Designing a minibinder for actin-related protein 2/3 complex subunit 5 from Saccharomycetales

Target sequence: MSQIDFRRIDVDQYDPDSFISKEDLTPPCKPVSAAEQQQVATEIRGAISRGEAKAALPIALDFAPYGGDDKVKDAHLKSVIEVLSATKSAEIPSVVKALNKEQQDVLIKYLYKAMGSPQGQSQGVGAILLAWYEKTVDITGQGAVVRYMSDRRTV

Starting binder sequence: SKEEIKKILSSIDSILFKLTQYIPRLIEYLKENGGSEKSLMYLSKAFDKVVKALKSVRKAKEEVNQ

The predicted pose of the binder on its target:
């Protein structure tokens, strides 16, 4: 009884190969609203205001809105860049080492997205992102980059 | 002249910096459009070399500017 119940489904009307396509291999993601991101953005800005930018980074990375629309994703990218910009360059290695593996993988996704984004075009933000990228990959190794390349979920 | 050297270094800096934007955009595009893992890894290697080159060019600019 662990197999599909064929009497419930019109299986003979469907070509079995038509149920599976390469485009459908991305796992479903929990929907994320603009209001949820706005609340996280407020929490992040509050932490930055208190001089606690390094505590804000795990919060930002854990929120990663895979199921959000492009507006939500772009808004959250902005929040992540704010945290990265507020963190002193000398603190980057210790902040990255304090992240767990999942958070480090999300950080790599954001660094690639941010460097290609309009915000990354400014030399000030661009320099911050390059410093984060260099120091992050020094700590995570190339394995995290390989996982980023193969992960179909987008931030 | 020192001024000519500064101009050339600034041009090289600008080109390399643009590459640090274009390569990530291409990687993101290929991920969304079925690019091979091998192509993505070669682009990642190219990106690493561009980042290192930009860092070296910026150090050279610092030495010229004093």
């Amino acid at each position: 009884m662990s197999q599909i119940d064929f009497r419930r489904i019109d299986v003979d009307q469907y070509d079995p190969d038509s149920f599976i396509s390469k485009e459908d291999l991305t796992p479903p993601c929990k929907p994320v609203s603009a209001a949820e991101q706005q609340q996280v953005a407020t929490e992040i800005r509050g932490a930055i205001s208190r001089g606690e930018a390094k505590a804000a980074l795990p919060i930002a990375l854990d929120f990663a809105p895979y199921g959000g629309d492009d507006k939500v994703k772009d808004a959250h990218l902005k929040s992540v860049i704010e945290v990265l910009s507020a963190t002193k360059s000398a603190e980057i290695p210790s902040v990255v080492k304090a992240l767990n593996k999942e958070q480090q993988d999300v950080l790599i996704k954001y660094l690639y997205k941010a460097m290609g984004s309009p915000q990354g075009q400014s030399q000030g933000v661009g320099a911050i992102l390059l410093a984060w990228y260099e120091k992050t990959v020094d700590i995570t190794g190339q394995g995290a980059v390989v996982r980023y390349m193969s992960d179909r979920r987008t931030v | 002249s020192k001024e000519e050297i500064k101009k050339i270094l600034s041009s090289i800096d600008s080109i390399l910096f643009k590459l640090t934007q274009y390569i990530p955009r291409l990687i993101e595009y290929l991920k969304e459009n079925g690019g091979s893992e091998k192509s993505l890894m070669y682009l990642s290697k190219a990106f690493d070399k561009v980042v290192k080159a930009l860092k070296s060019v910026r150090k050279a600019k610092e030495e010229v500017n004093q």

All structures and binding effects described here are computational predictions, not experimental measurements.

Round 1. Would you expect K31T/F47L to help the starting binder, our first template, engage the target? Prediction: No, it should hinder engagement. In the binder's first helix, K31 hydrogen-bonds to the backbone of target Y148 and D151, whereas the short threonine only grazes target M149. Binder E28 also loses its hydrogen bond to target Y148. In the second helix, L47 keeps the phenylalanine's contacts with target Y112, M115 and Y133. The lost bonds may explain the decline, but neither change is tested alone.

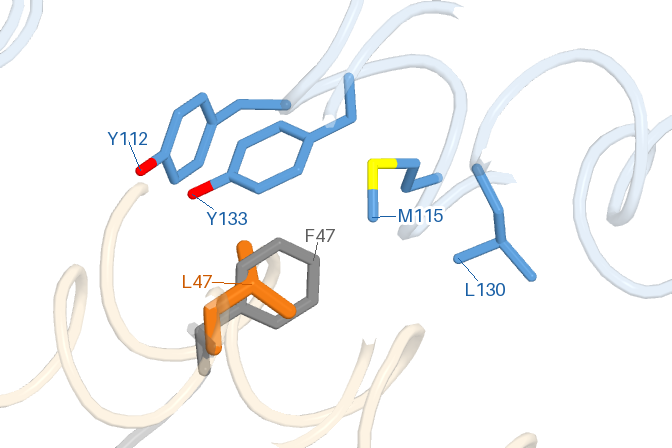
F47L near target Y112, M115, L130 and Y133, with the old side chain in gray, the new one in orange and target residues in blue. Here and below, any dashes link polar atoms that lie close in one sampled model; a bond that most other predictions lack is treated as absent in the text.

Round 2. Would the S44N variant bind the target less well than the template? Prediction: Yes, far less well. Binder S44, in the second helix, lies lightly against target Y112, Q142, V145 and M149. With asparagine, the binder adopts a different pose in which this residue only brushes target Q142. The neutral amide may suit the original site poorly, though the contacts do not show why.

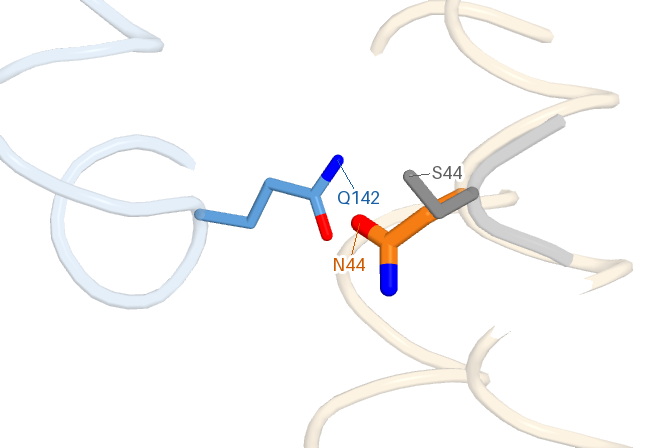
S44N near target Q142, with the two binders superimposed.

Round 3. Does Q21L/L40W reduce the binder's affinity for the target? Prediction: Yes, affinity seems to fall sharply. In the template, binder Q21 rests against target Q121, and binder L40 against target M149. The variant has no reliable pose, so its contacts cannot be read. Losing a polar group at 21 or adding a bulky ring at 40 could be responsible.

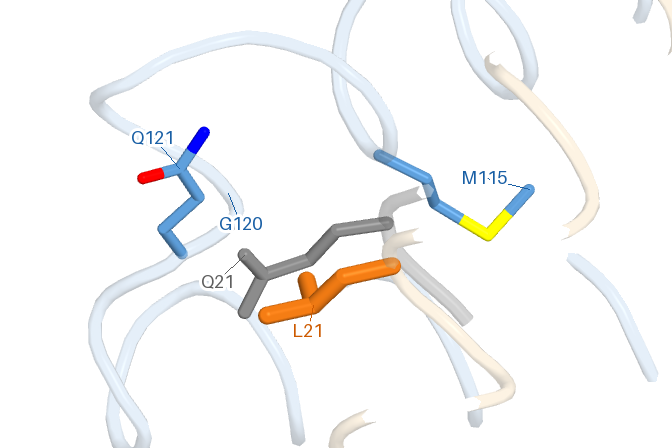
Q21L near target M115, G120 and Q121.

Round 4. True or false: with E28I, the binder no longer binds the target as well as the template. Prediction: True, it binds much less well. Binder E28, in the first helix, hydrogen-bonds to target Y148, which isoleucine's side chain cannot do. The binder settles differently, with I28 against target Q142, G143 and V146. The glutamate probably helps hold the original pose.

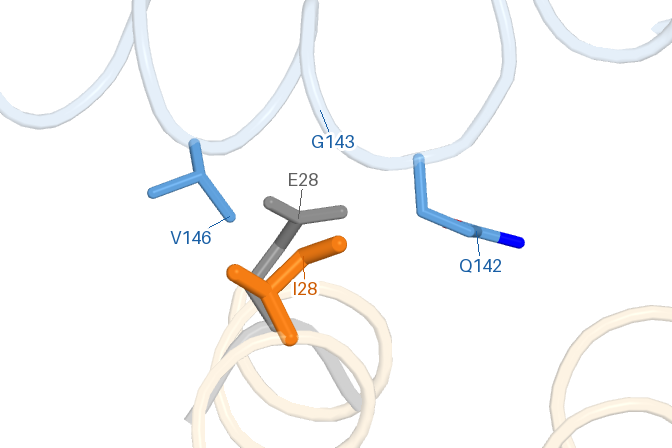
E28I near target Q142, G143 and V146, with the two binders superimposed.

Round 5. Would you expect E28Q/L40V to help this binder engage the target? Prediction: No, it should weaken engagement. Binder Q28 gives up the hydrogen bond to target Y148 and only skims target T154. The smaller V40 still meets target M149, but binder I27 loses that methionine and binder M41 loses target V146. A charged carboxylate may be the better acceptor for the tyrosine hydroxyl, although the valine could share the blame.

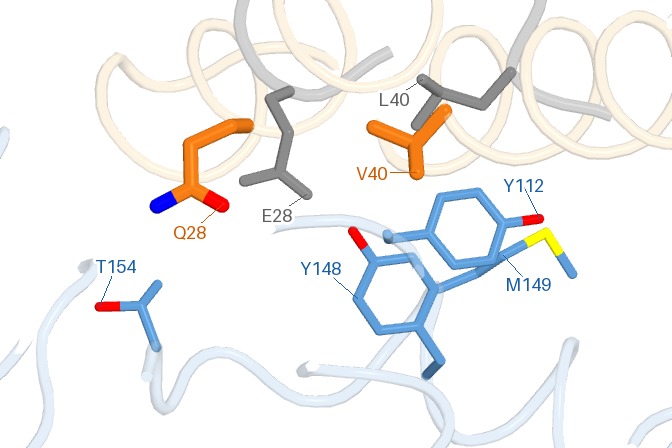
E28Q/L40V near target Y112, Y148, M149 and T154.

Round 6. Would the R25Y/E32R variant bind the target less well than the template? Prediction: No, it would bind better. Both changes lie in the binder's first helix. Y25 still rests on target G116, without the arginine's hydrogen bond to that backbone. Like the glutamate before it, R32 brushes target T154, and it adds a light touch on target L25. Binder E37 now meets target S150, and binder V51 meets target E134. These modest differences do not clearly explain the gain or credit either change. R25Y/E32R enters the template.

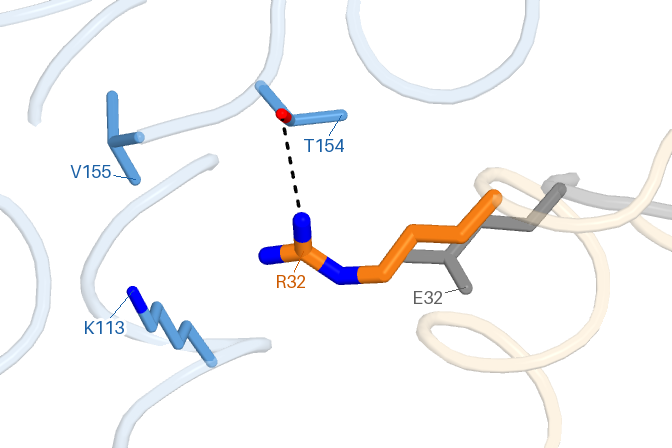
E32R near target K113, T154 and V155.

Round 7. Does E37Y/S44D reduce the binder's affinity for the target? Prediction: No, affinity seems to increase. In the binder's second helix, E37 meets target S150, while the broad ring of Y37 also covers target Y14 and M149. Binder D44 turns the serine's light touches into a hydrogen bond with target Y112 and packing against target M149. The pair appears to outweigh lost contacts with target V146 and Y133 from binder M41 and D48, respectively. Aspartate may succeed where the similarly sized asparagine did not because it accepts hydrogen bonds more strongly, but it is not tested alone. Both changes join the template.

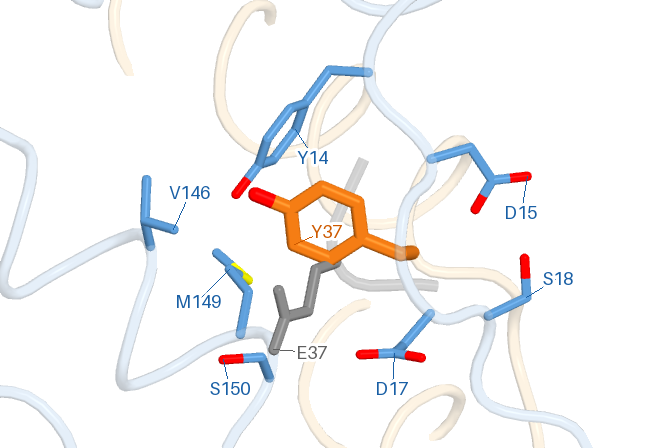
E37Y near target Y14, V146, M149 and S150.

Round 8. True or false: with F47P, the binder no longer binds the target as well as the template. Prediction: True, it binds far less well. Binder F47 nestles among target Y112, M115 and Y133. With proline, the pose shifts, the residue meets target Q142 instead, and binder Y37 and M41 leave target M149. Proline probably both underfills the hydrophobic patch and distorts the binder's second helix.

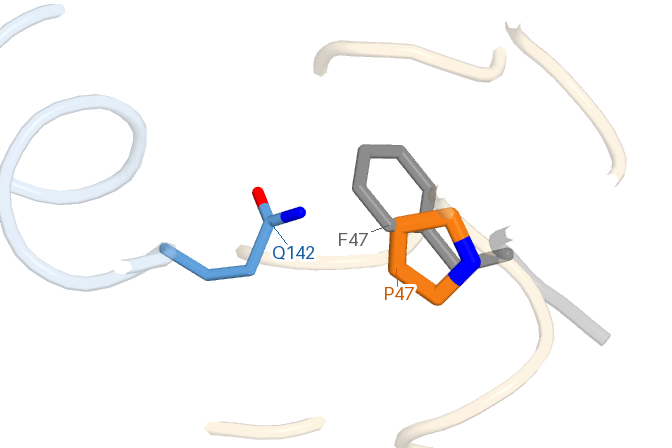
F47P near target Q142, with the two binders superimposed.

Round 9. Would you expect G35Y/Y37L to help this binder engage the target? Prediction: No, engagement seems essentially unaffected. Position 35, in the binder's loop, has no lasting target contact as either residue. Binder L37 keeps target M149 but loses target Y14 and S150. New hydrogen bonds from binder R32 to target T154 and from binder D48 to target Y133 may compensate. An aromatic ring at 37 appears optional, and the template stays as it is.

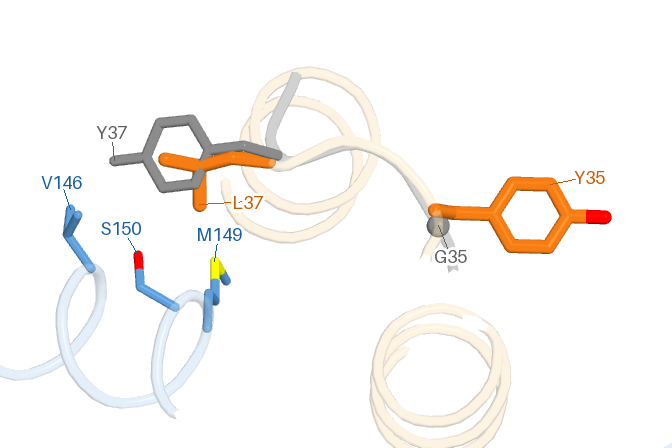
G35Y/Y37L with target V146, M149 and S150, the two binders superimposed.

Round 10. Would the K31Y/D48Y variant bind the target less well than the template? Prediction: Yes, much less well. Binder Y31 loses the lysine's bond to the target Y148 backbone, keeps the one to D151, and adds bonds to target K109 and the R153 backbone. Where binder D48 only grazes target Y133, Y48 lies against target Y133 and V137 and hydrogen-bonds to target D138. However, binder P24 loses target Y112, and binder I27 loses target Y148 and M149. The large rings may gain their contacts at the expense of this central hydrophobic packing.

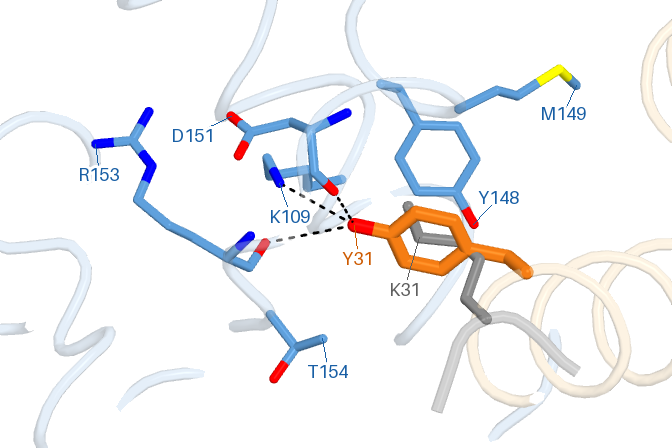
K31Y near target K109, Y148, M149, D151, R153 and T154.

Round 11. Does P24K reduce the binder's affinity for the target? Prediction: Yes, affinity seems to drop steeply. Binder P24, in the first helix, sits against target Y112 and M115. With lysine, no dependable pose emerges. A long, charged side chain is probably hard to accommodate on this close-fitting, nonpolar surface.

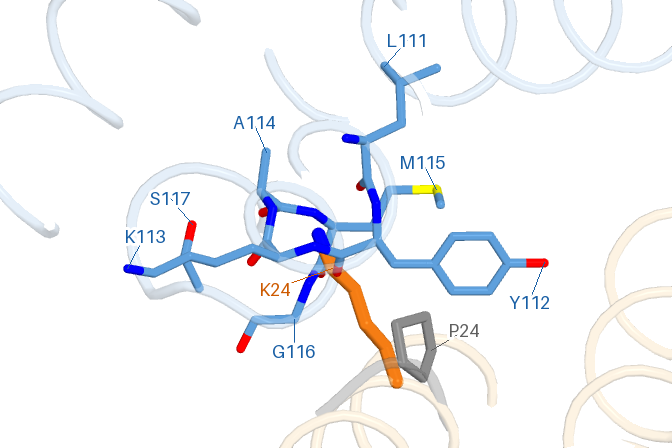
P24K near target Y112, M115 and G116, with the variant laid onto the template's pose.

Round 12. True or false: with K45R, the binder no longer binds the target as well as the template. Prediction: False; it binds about as well. Neither lysine nor arginine at this position in the binder's second helix makes steady contact with the target. The swap also preserves the positive charge, which fits the lack of effect. The template keeps K45.

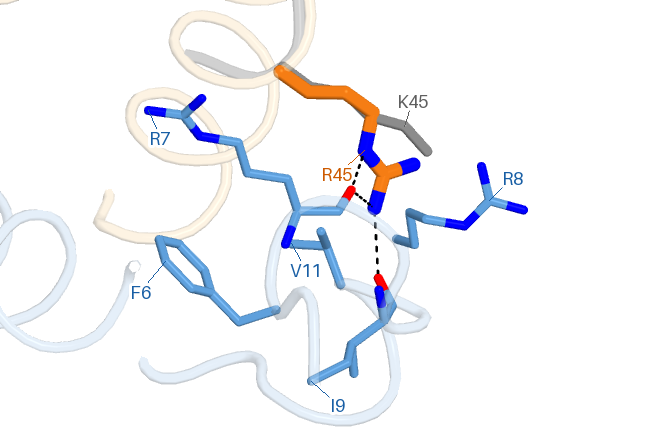
K45R with target F6, R7, R8, I9 and V11.

Round 13. Would you expect T20V/Y42H to help this binder engage the target? Prediction: No, engagement seems about the same. Binder T20 packs against target L130, while the similarly shaped valine only brushes target M115 and L130. Binder F17 loses L130 as well. Binder Y42 contacts target V11 and hydrogen-bonds to target D12, but histidine holds neither. These contacts appear dispensable, and neither change is kept.

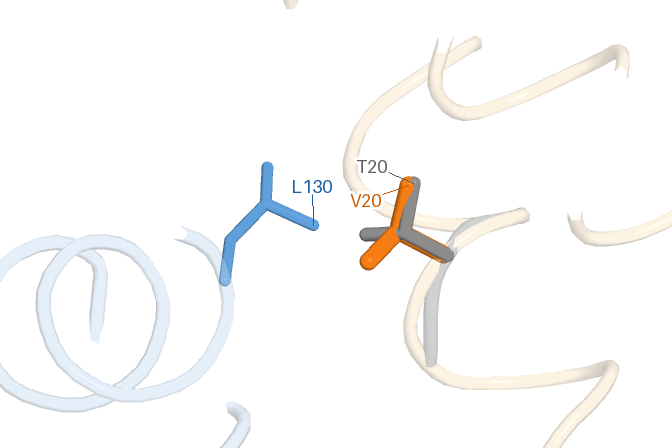
T20V near target L130, with the two binders superimposed.

Round 14. Would the R32K variant bind the target less well than the template? Prediction: No, about as well. In the current template, binder R32 rests on target T154 but lies close to the like charge of target K113. Lysine makes no persistent contact, so losing the packing may be offset by escaping the repulsion. The template retains R32.

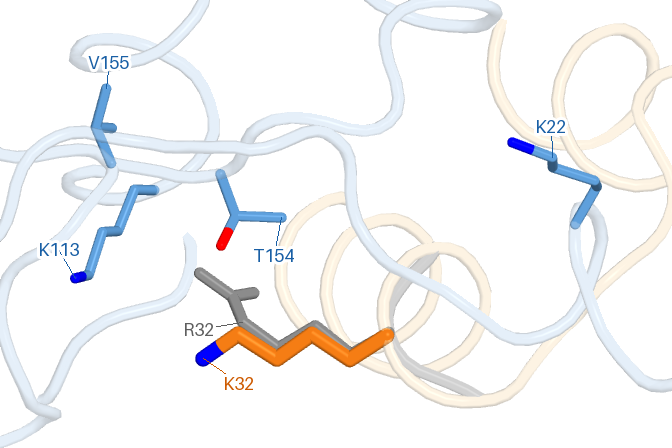
R32K with target K22, K113, T154 and V155.

Round 15. Does Q21N reduce the binder's affinity for the target? Prediction: No, affinity seems to rise. Binder Q21, in the first helix, leans on target Q121. Asparagine, one methylene shorter, instead hydrogen-bonds to the backbone of target M115 and S117, where a helix ends in a loop. Its length probably places the amide well for those backbone groups. This change earns the credit alone and enters the template.

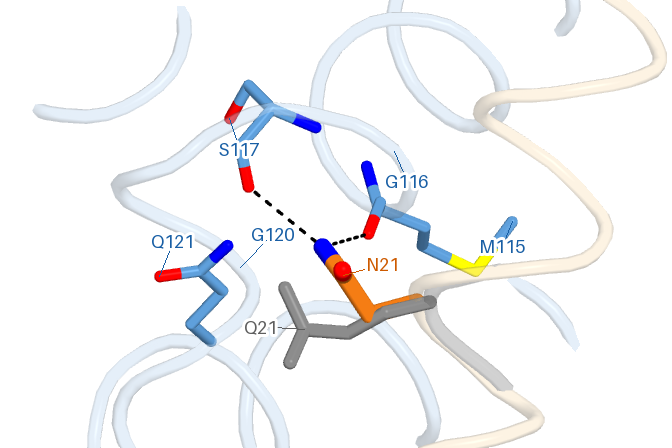
Q21N near target M115, G116, S117, G120 and Q121.

Round 16. True or false: with P24V, the binder no longer binds the target as well as the template. Prediction: True, it binds less well. Valine keeps the proline's contacts with target Y112 and M115 and adds target G116. However, binder T20 loses target L130, binder Y25 loses target G116, and binder N21 trades its backbone bond with target S117 for one with G120. Even a nonpolar replacement seems to disturb the fit of its neighbors.

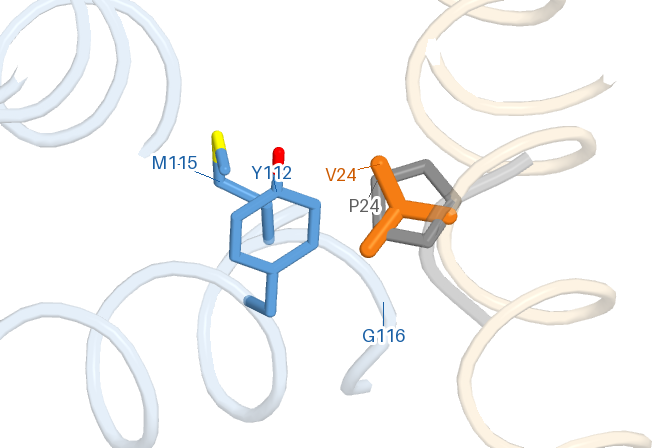
P24V near target Y112, M115 and G116.

Round 17. Would you expect N21S/P24A to help this binder engage the target? Prediction: No, it should hinder engagement. Binder S21 lacks the asparagine's backbone hydrogen bonds and only skims target M115, G116, G120 and Q121. Binder A24 keeps target M115 but loses Y112, and binder T20 loses target L130. Both side chains may be too small, though their effects cannot be separated.

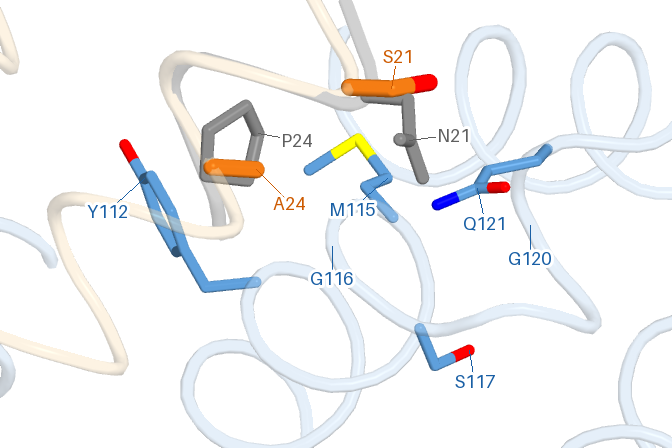
N21S/P24A near target Y112, M115, G116, S117, G120 and Q121.

The best design overall is the template from round 15, carrying Q21N/R25Y/E32R/E37Y/S44D. It has a confidently modelled interface and is predicted to bind far better than the starting binder.

Final binder sequence: SKEEIKKILSSIDSILFKLTNYIPYLIEYLKRNGGSYKSLMYLDKAFDKVVKALKSVRKAKEEVNQ

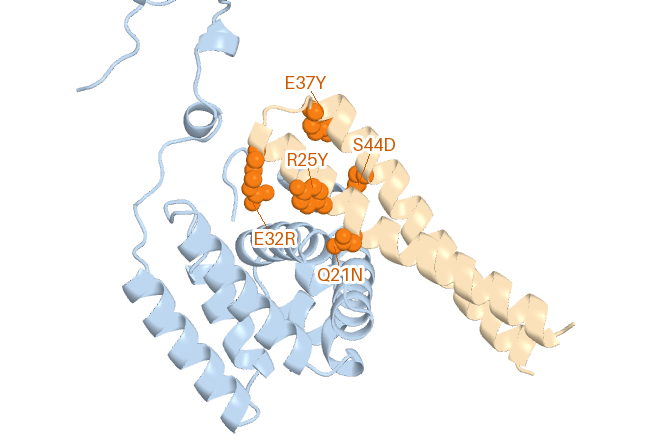
The final complex, with the target in pale blue, the binder in pale orange and the side chains that differ from the start as orange spheres.

What does this target want from a binder? The predictions favor close nonpolar packing on target Y112, M115, Y133, Y148 and M149, supplied by proline at binder position 24, an aromatic ring at 47, and hydrophobic side chains at 27 and 40. Binder F17 extends the interface across target Q121 to L130, although it is never varied.

Around this core, the predictions favor well-placed hydrogen bonds: a short amide at binder position 21 for the backbone of target M115 and S117, glutamate at 28 for target Y148, and lysine at 31 for the backbone of target Y148 and D151. Aspartate at binder position 44, bonding to target Y112, is favored together with Y37, and binder Y25 and R32 are likewise supported only as a pair. Binder positions 20, 32, 35, 37, 42 and 45 appear to tolerate the alternatives tried.

The predictions argue against replacing binder P24 or E28, placing proline at 47 or asparagine at 44, and adding bulky rings that gain new contacts while loosening the hydrophobic core of the interface.